# Editing a nanobody against the anti-sigma F factor antagonist

The target is the anti-sigma F factor antagonist from Bacillales Family X. Incertae Sedis: MFALETEKRDQVLIVRLSGELDHHTAPELRTALDRAIDGDGVRDIVLNLSALSFMDSSGIGVLLGRYKKVQSVGGRLVVCGLGPTVRRIFELAGLLKILTVAASEAEALDALGVA

The binder starts as this nanobody: EVQLQESGGGLVQAGGSLRLSCAASGRTDSTIFMGWFRQAPGKEREFVAEIIVVFGRTYYADSVKGRFTISRDNAKNTVYLQMNSLKPEDTAVYYCAAFAVTGIFEIYWGQGTQVTVSS

A model of the two together, with the target as the first chain:
Amino acid sequence: MFALETEKRDQVLIVRLSGELDHHTAPELRTALDRAIDGDGVRDIVLNLSALSFMDSSGIGVLLGRYKKVQSVGGRLVVCGLGPTVRRIFELAGLLKILTVAASEAEALDALGVA
Amino acid sequence: EVQLQESGGGLVQAGGSLRLSCAASGRTDSTIFMGWFRQAPGKEREFVAEIIVVFGRTYYADSVKGRFTISRDNAKNTVYLQMNSLKPEDTAVYYCAAFAVTGIFEIYWGQGTQVTVSS
């Protein structure tokens, strides 16, 4: 079952996903991130995928679109916790060349320079 | 660059079946996902089905689940959409899509094939 959990720390939103990110569930993630960026003053996003078992083309589209959107407001998107299957999808789709990937939420926050 | 050619569309009575084919050519080794989308007159293009090439896993829109089946012939770089128990609501132009890395991650579309389901 797909689940999306958020934790806001000032202008940083930590988003934790579980299940699979596909055409059924990708719109929920898109809406949540858009609201945070557009309406809640979020600048930086930490996307924790440690409980995500799989993603499809919809998932990749949402990630890339929100990466560009976060950049447009001067923020950064950092992904963490890639399991083997999702990491392979990232590799095949060329996402490791585009997205900042950290091992954990703590490393992701360090990458964002959170004091 | 990936080129896609759909075939198999046509007119069918409600309750009937059709099988769509999408033959891929060009840089097919860079394809990660292949799938089917459809667009009815006056509506936006909507997702129908997708197969993840390297894993063989399939995904379906709720409106077609249990009635449509996507499959792939790896040797021919061809995906199929078996459409059973067709309803008038399935009437649309069906587009094949390939999601590939040919430099950057890109979506390639076919020209579409018409499916018309009469009552």

The target site combines nonpolar side chains (Phe54, Ile60, Leu64, Ile89, Leu92, Ala93) with polar and acidic ones (Glu20, His23, His24, Asp56, Ser57). Numbering runs sequentially along each chain, without an antibody scheme.

All structures and binding effects here are computed, not measured. Each round edits the parent, the best design so far. Edited residues always belong to the binder, and their partners to the target.

## Round 1: Phe55 to Ser, Arg57 to Ile

In CDR2, Phe55 rests against target Phe54, Thr85 and Ile89, while Arg57 touches target Phe54 and forms a salt bridge with Glu20. What happens with serine and isoleucine instead?

Result: The variant is predicted to bind more weakly, so the parent stays. Its placement is uncertain, but losing both a ring and a charge could explain the decline.

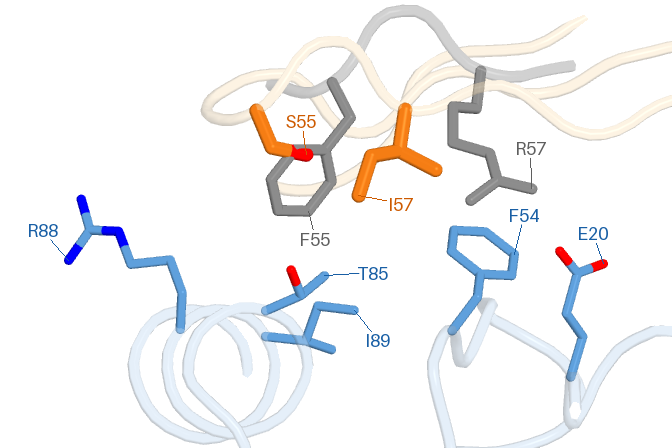
Phe55 to Ser and Arg57 to Ile, with old side chains gray, new ones orange, and target residues including Glu20, Phe54 and Ile89 blue. Throughout, dashed lines are the polar contacts of just the one model drawn; a bond that most other predictions lack is treated as absent in the text.

## Round 2: Ile52 to Val, Phe99 to Tyr, Val101 to Asn

Ile52 in CDR2 touches target Phe54; in CDR3, Phe99 meets target Ser57 and Val101 meets Ala93. How does trimming the first and making the others more polar play out?

Result: This design is predicted to bind far more tightly and becomes the parent. Those contacts persist, and Asn101 adds a hydrogen bond to the target's Leu92 backbone. That bond may help, though no edit can be credited alone.

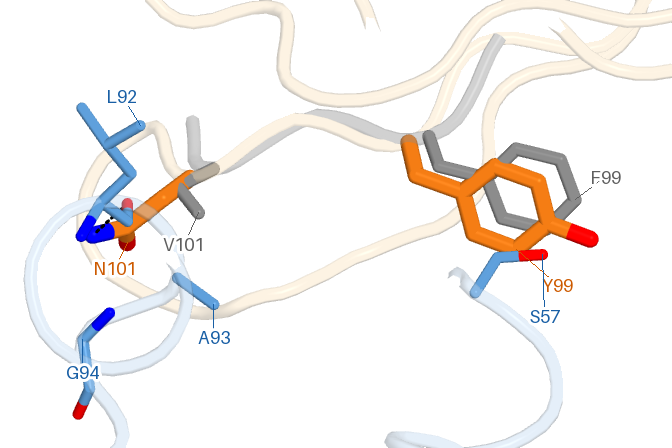
Val101 to Asn and Phe99 to Tyr beside target Ser57, Leu92 and Ala93.

## Round 3: Glu50 to Thr

Glu50 in CDR2 hydrogen-bonds to target His23 and to both the side chain and backbone of Ser57, yet sits near the like-charged Asp56. Does neutral threonine suit this spot?

Result: Predicted binding is far weaker, with no reliable placement, and Glu50 stays. Threonine is probably too short for those bonds, which seem to outweigh any repulsion.

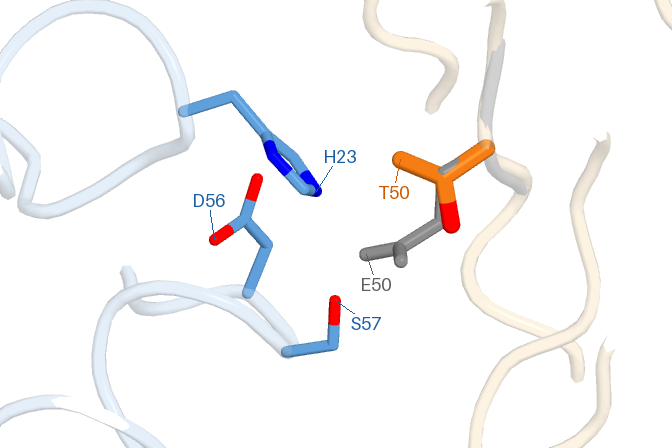
Glu50 to Thr, overlaid on the parent's pose, near target His23, Asp56 and Ser57.

## Round 4: Phe33 to Trp, Glu50 to Arg, Val52 to Leu

Phe33 in CDR1 lies against target Asp56, Ser57 and Ile60. Glu50 bonds to target His23 and Ser57, and Val52 touches target Phe54. What do three larger side chains, one positive, do here?

Result: The variant is predicted to bind far more weakly and is dropped. Its contacts are unresolved; crowding and lost hydrogen bonds may outweigh any attraction to target Asp56.

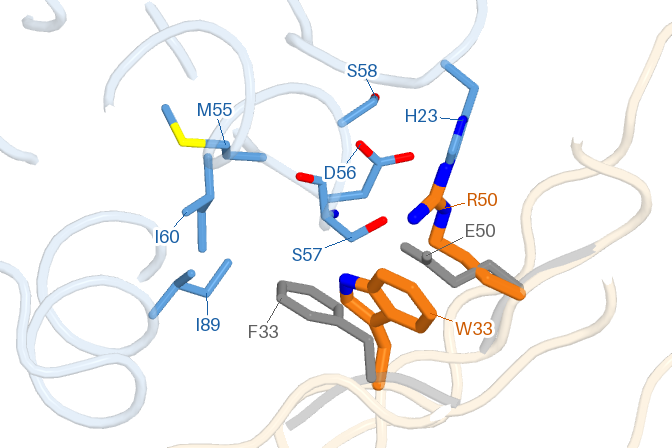
Phe33 to Trp and Glu50 to Arg, overlaid on the parent's pose, near target His23, Asp56, Ser57 and Ile60.

## Round 5: Arg57 to Tyr, Asn101 to Asp, Phe105 to Asp

Arg57 pairs with target Glu20, Asn101 bonds to target Leu92, and Phe105 in CDR3 covers target Ile60 and Ala93. How do a tyrosine and two acids compare?

Result: Far weaker binding is predicted, and the parent stands. No dependable pose emerges, but putting a charge against nonpolar Ile60 is likely costly, as is losing the salt bridge.

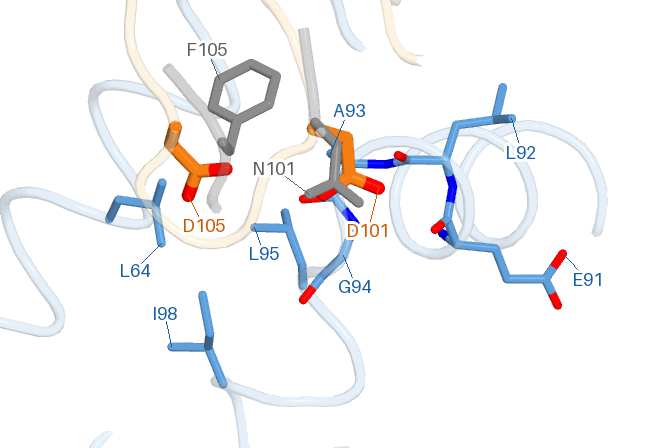
Phe105 to Asp and Asn101 to Asp, overlaid on the parent's pose, near target Leu64, Leu92 and Ala93.

## Round 6: Thr31 to Ile, Ile32 to Val

In CDR1, Thr31 has no lasting partner, while Ile32 touches target Leu92 and Ala93. What comes of making one nonpolar and shortening the other?

Result: The design is predicted to bind more tightly, and both edits carry forward. Ile31 also lacks a steady partner, and Val32 keeps only Leu92. These contacts do not explain the gain.

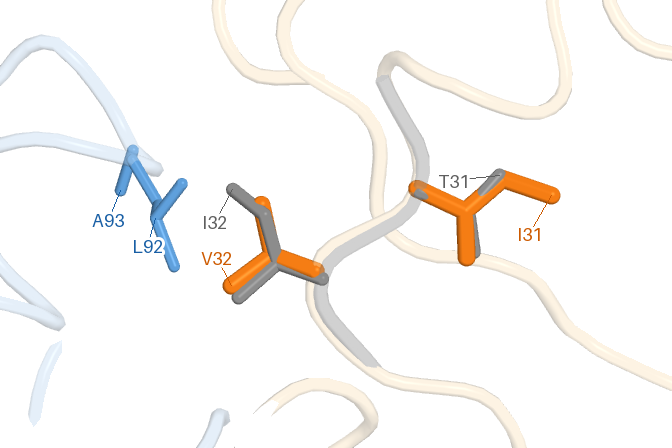
Ile32 to Val and Thr31 to Ile with target Leu92 and Ala93.

## Round 7: Tyr99 to Ile, Asn101 to Ser, Phe105 to Tyr

Tyr99 touches target Ser57, Asn101 bonds to the target's Leu92 backbone, and Phe105 meets target Ile60 and Ala93. How does CDR3 respond to changing all three?

Result: The variant is predicted to bind far more weakly and is set aside. Ile99 still touches Ser57, and Ser101 bonds to the target's Gly94 backbone. Tyr105 bonds to the Ser57 backbone and trades Ala93 for Leu64. New hydrogen bonds apparently need not repay the contacts they replace.

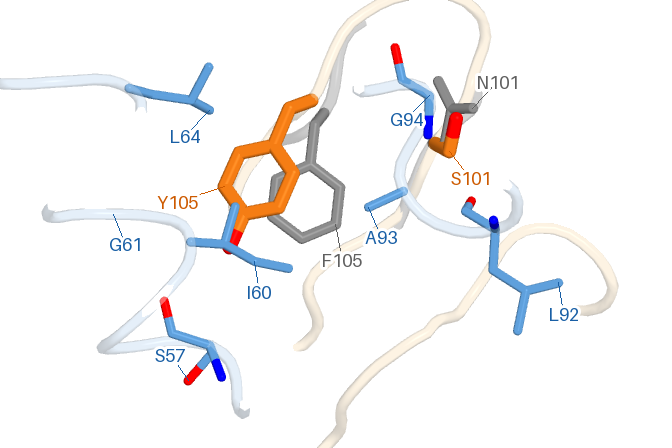
Phe105 to Tyr and Asn101 to Ser near target Ser57, Ile60, Leu64 and Gly94.

## Round 8: Arg57 to His, Tyr99 to Gly

Arg57 reaches target Glu20 and Phe54, and Tyr99 leans on target Ser57. Can shorter residues serve?

Result: Binding is predicted to be far weaker, leaving the parent in place. His57 keeps Phe54 without the salt bridge, and Gly99 loses steady contact, although binder Glu50 now presses against target Asp56. Either loss could matter, and glycine may also loosen CDR3.

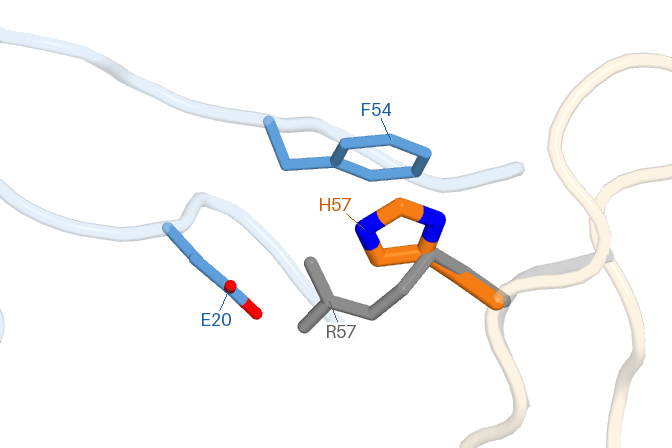
Arg57 to His beside target Glu20 and Phe54.

## Round 9: Val52 to Trp, Phe55 to Val

Both binder residues touch target Phe54, and in this parent Phe55 also spans target Thr85, Arg88 and Ile89. What if the aromatic bulk moves from position 55 to 52?

Result: This version is predicted to bind far more weakly and is discarded. Its pose is unclear; tryptophan may crowd Phe54 while valine falls short of the helix.

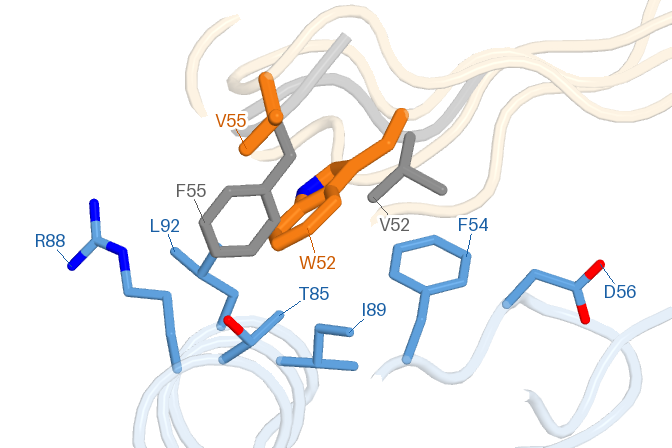
Val52 to Trp and Phe55 to Val near target Phe54, Thr85, Arg88 and Ile89.

## Round 10: Phe55 to Leu, Arg57 to Trp, Asn101 to Leu

Phe55 lies along the target helix around Ile89, Arg57 pairs with target Glu20, and Asn101 bonds to target Leu92. How does a wholly hydrophobic trio fare?

Result: The prediction is far weaker binding, so the parent remains. No convincing complex is modelled, but tryptophan cannot form the salt bridge nor leucine's side chain the hydrogen bond, which probably contributes.

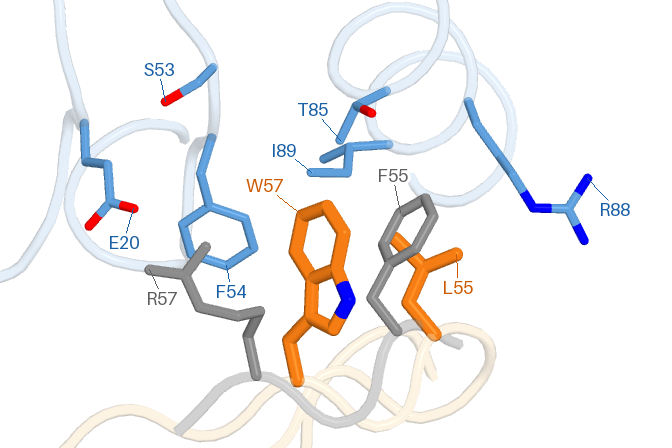
Phe55 to Leu and Arg57 to Trp near target Glu20, Phe54 and Ile89.

## Round 11: Val52 to Ile, Asn101 to Gln, Phe105 to Val

Val52 meets target Phe54, Asn101 target Leu92 and Ala93, and Phe105 target Ile60 and Ala93. What happens when sizes change but polarity stays similar?

Result: The variant is predicted to bind far more weakly and is not kept. With its placement in doubt, possible causes are glutamine overshooting the backbone bond and valine covering too little of Ile60.

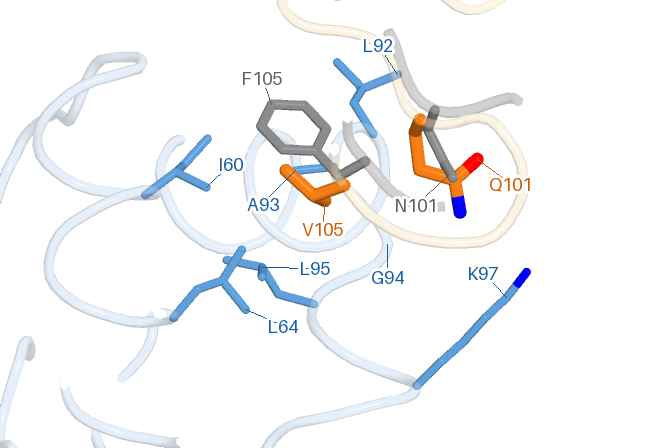
Asn101 to Gln and Phe105 to Val near target Ile60, Leu92 and Ala93.

## Round 12: Val54 to Ser, Phe55 to Val, Phe105 to Trp

Binder Val54 touches target Leu92, Phe55 spans target Phe54, Thr85, Arg88 and Ile89, and Phe105 covers target Ile60 and Ala93. How does less bulk in CDR2 and more in CDR3 work out?

Result: Far weaker binding is expected, and the parent holds. Trp105 keeps its partners and adds target Leu64, but Ser54 and Val55 disengage. The CDR2 losses likely dominate.

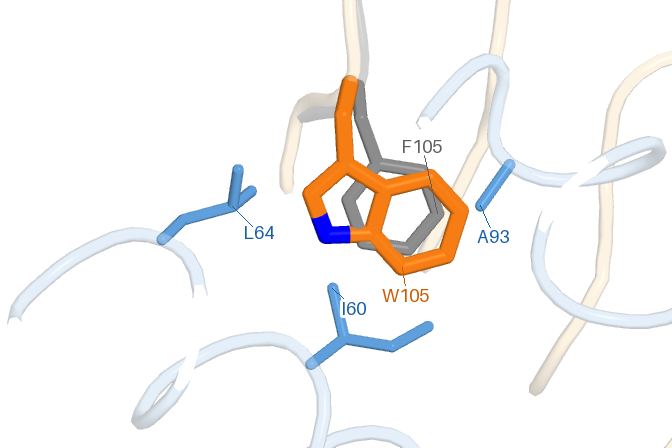
Phe105 to Trp against target Ile60, Leu64 and Ala93.

## Round 13: Phe55 to Trp, Phe105 to Gln

Phe55 bridges target Phe54 and the helix around Ile89, while Phe105 sits on target Ile60 and Ala93. What follows from enlarging one ring and exchanging the other for an amide?

Result: The design is predicted to bind far more weakly and is dropped. Trp55 keeps only the helix. Gln105 shifts to target Leu64 and Ile98 and bonds to the Ala93 backbone. Binder Tyr99 picks up Ile60 and Ala93, while Glu50 loses its bond to the target's Ser57 backbone. The edits may thus disturb the wider interface.

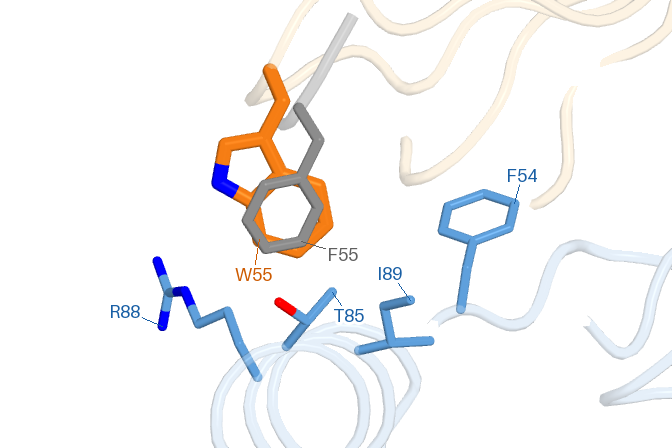
Phe55 to Trp beside target Phe54, Thr85, Arg88 and Ile89.

## Round 14: Glu50 to Asp, Asn101 to Glu

Glu50 hydrogen-bonds to target Ser57, and Asn101 to the target's Leu92 backbone. What do a shorter acid and an extra acid bring?

Result: Predicted binding is far weaker, and neither edit is kept. The geometry is uncertain, but aspartate may not reach Ser57, and a charged glutamate cannot donate a hydrogen bond to a backbone carbonyl.

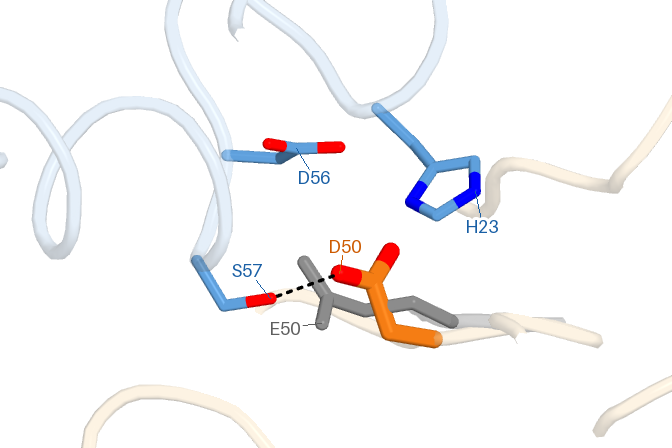
Glu50 to Asp near target His23, Asp56 and Ser57.

## Round 15: Tyr99 to His, Asn101 to His

Tyr99 contacts target Ser57, while Asn101 bonds to target Leu92 and touches Ala93. Can histidine, both aromatic and polar, fill each role?

Result: The variant is predicted to bind more weakly, so the parent continues. His99 keeps Ser57; His101 touches target Ala93 and Gly94 but lacks the Leu92 bond, a plausible source of the decline.

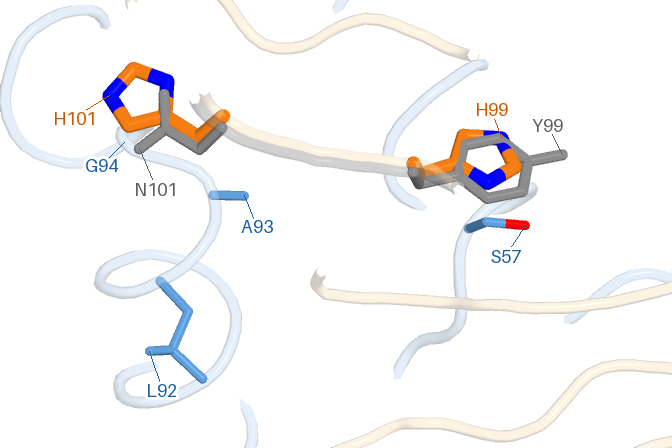
Asn101 to His and Tyr99 to His with target Ser57, Leu92, Ala93 and Gly94.

## Round 16: Phe55 to Tyr, Tyr59 to His

Phe55 touches target Phe54, Thr85, Arg88 and Ile89. Tyr59, also in CDR2, hydrogen-bonds to target Glu20 and lies against Asp22, Phe54 and Asp56. How do different rings perform?

Result: Predicted binding is about unchanged, and the parent is retained. Tyr55 keeps the same partners, while His59 keeps only Phe54. Tyr59's other contacts may be worth little, unless the edits offset each other.

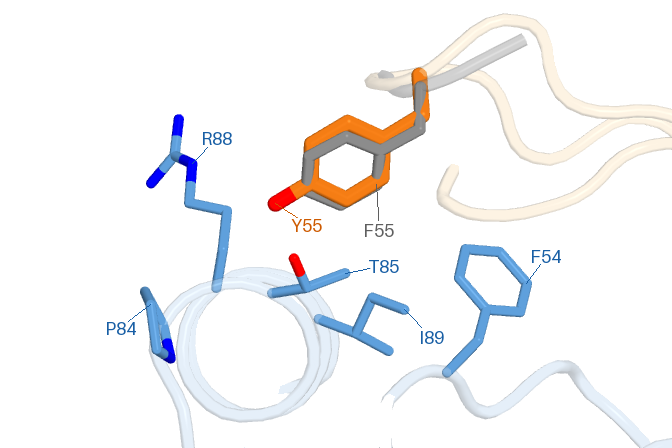
Phe55 to Tyr beside target Phe54, Thr85, Arg88 and Ile89.

## Round 17: Tyr59 to Gly

Tyr59 sits among target Glu20, Asp22, Phe54 and Asp56. What does removing its side chain do?

Result: The design is predicted to bind more tightly and becomes the parent. Gly59 has no lasting contact, and binder Phe55 loses touch with target Phe54, so contacts alone do not explain this. Perhaps the ring was keeping water from the target's acidic groups.

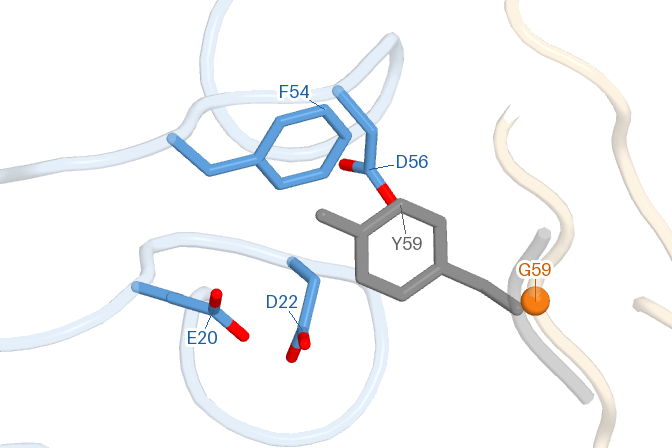
Tyr59 to Gly with target Glu20, Asp22, Phe54 and Asp56.

## Round 18: Phe33 to Val, Phe105 to Tyr

Phe33 covers target Asp56, Ser57 and Ile60, and Phe105 meets target Ile60 and Ala93. What if one shrinks and the other gains a hydroxyl?

Result: This pairing is predicted to bind far more weakly and is set aside. It cannot be placed reliably, but both edits could disrupt the nonpolar cover over Ile60.

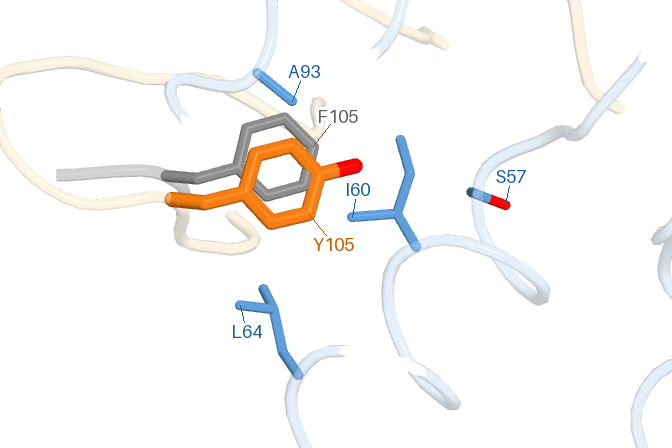
Phe105 to Tyr near target Ser57, Ile60, Leu64 and Ala93.

## Round 19: Asn101 to Asp

Asn101 bonds to the target's Leu92 backbone and touches Ala93. How does an acid of nearly identical shape compare?

Result: Weaker binding is predicted, and Asn101 stays. Asp101 keeps Ala93 and gains a salt bridge with target Lys97, but loses the Leu92 bond. This lone edit suggests that the amide's hydrogen bond is worth more here than the charge pair.

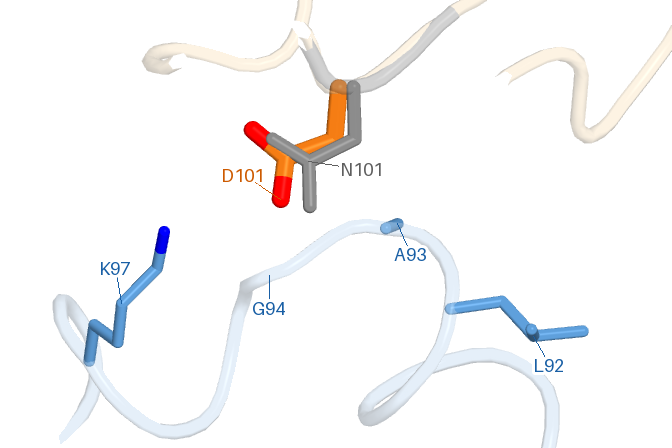
Asn101 to Asp beside target Leu92, Ala93 and Lys97.

## The best design

The best design overall comes from round 17 and is predicted to bind far more tightly than the start. It carries Thr31 to Ile, Ile32 to Val, Ile52 to Val, Tyr59 to Gly, Phe99 to Tyr and Val101 to Asn.

Its sequence is: EVQLQESGGGLVQAGGSLRLSCAASGRTDSIVFMGWFRQAPGKEREFVAEIVVVFGRTGYADSVKGRFTISRDNAKNTVYLQMNSLKPEDTAVYYCAAYANTGIFEIYWGQGTQVTVSS

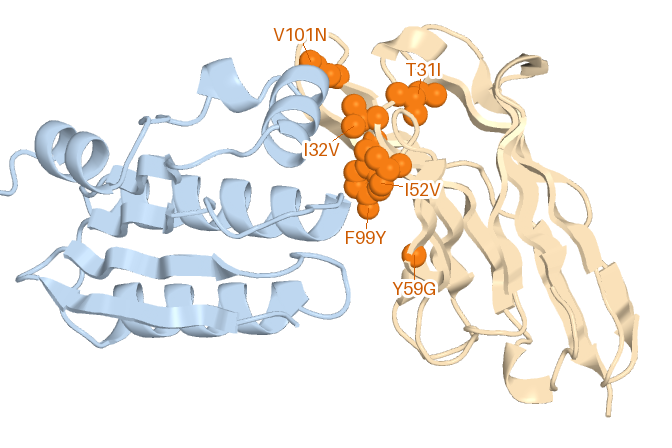
The whole final complex, with the target pale blue, the binder pale orange, and side chains that differ from the start as orange spheres.

## What this target wants from a binder

The predictions favor well-placed polar side chains. Single edits support Glu50, which reaches target His23 and Ser57, and Asn101, which bonds to the target's Leu92 backbone. Combined edits suggest keeping positive Arg57 opposite target Glu20.

They also favor aromatic rings, though this evidence comes only from combined edits: Phe33 and Phe105 over target Ile60, Tyr99 against target Ser57, and Phe55, or perhaps tyrosine, along target Thr85, Arg88 and Ile89. Compact nonpolar residues fill in, with Val32 and Val54 on target Leu92 and Val52 on target Phe54. Framework Phe47 and Tyr60 meet target His23 and His24, respectively, but remain untested.

At binder position 59, glycine is favored over tyrosine despite making fewer contacts. Elsewhere, the predictions argue against shortening Glu50, placing an acid at 101, adding bulk at 52, or putting small or polar residues in place of the phenylalanines at 33 and 105.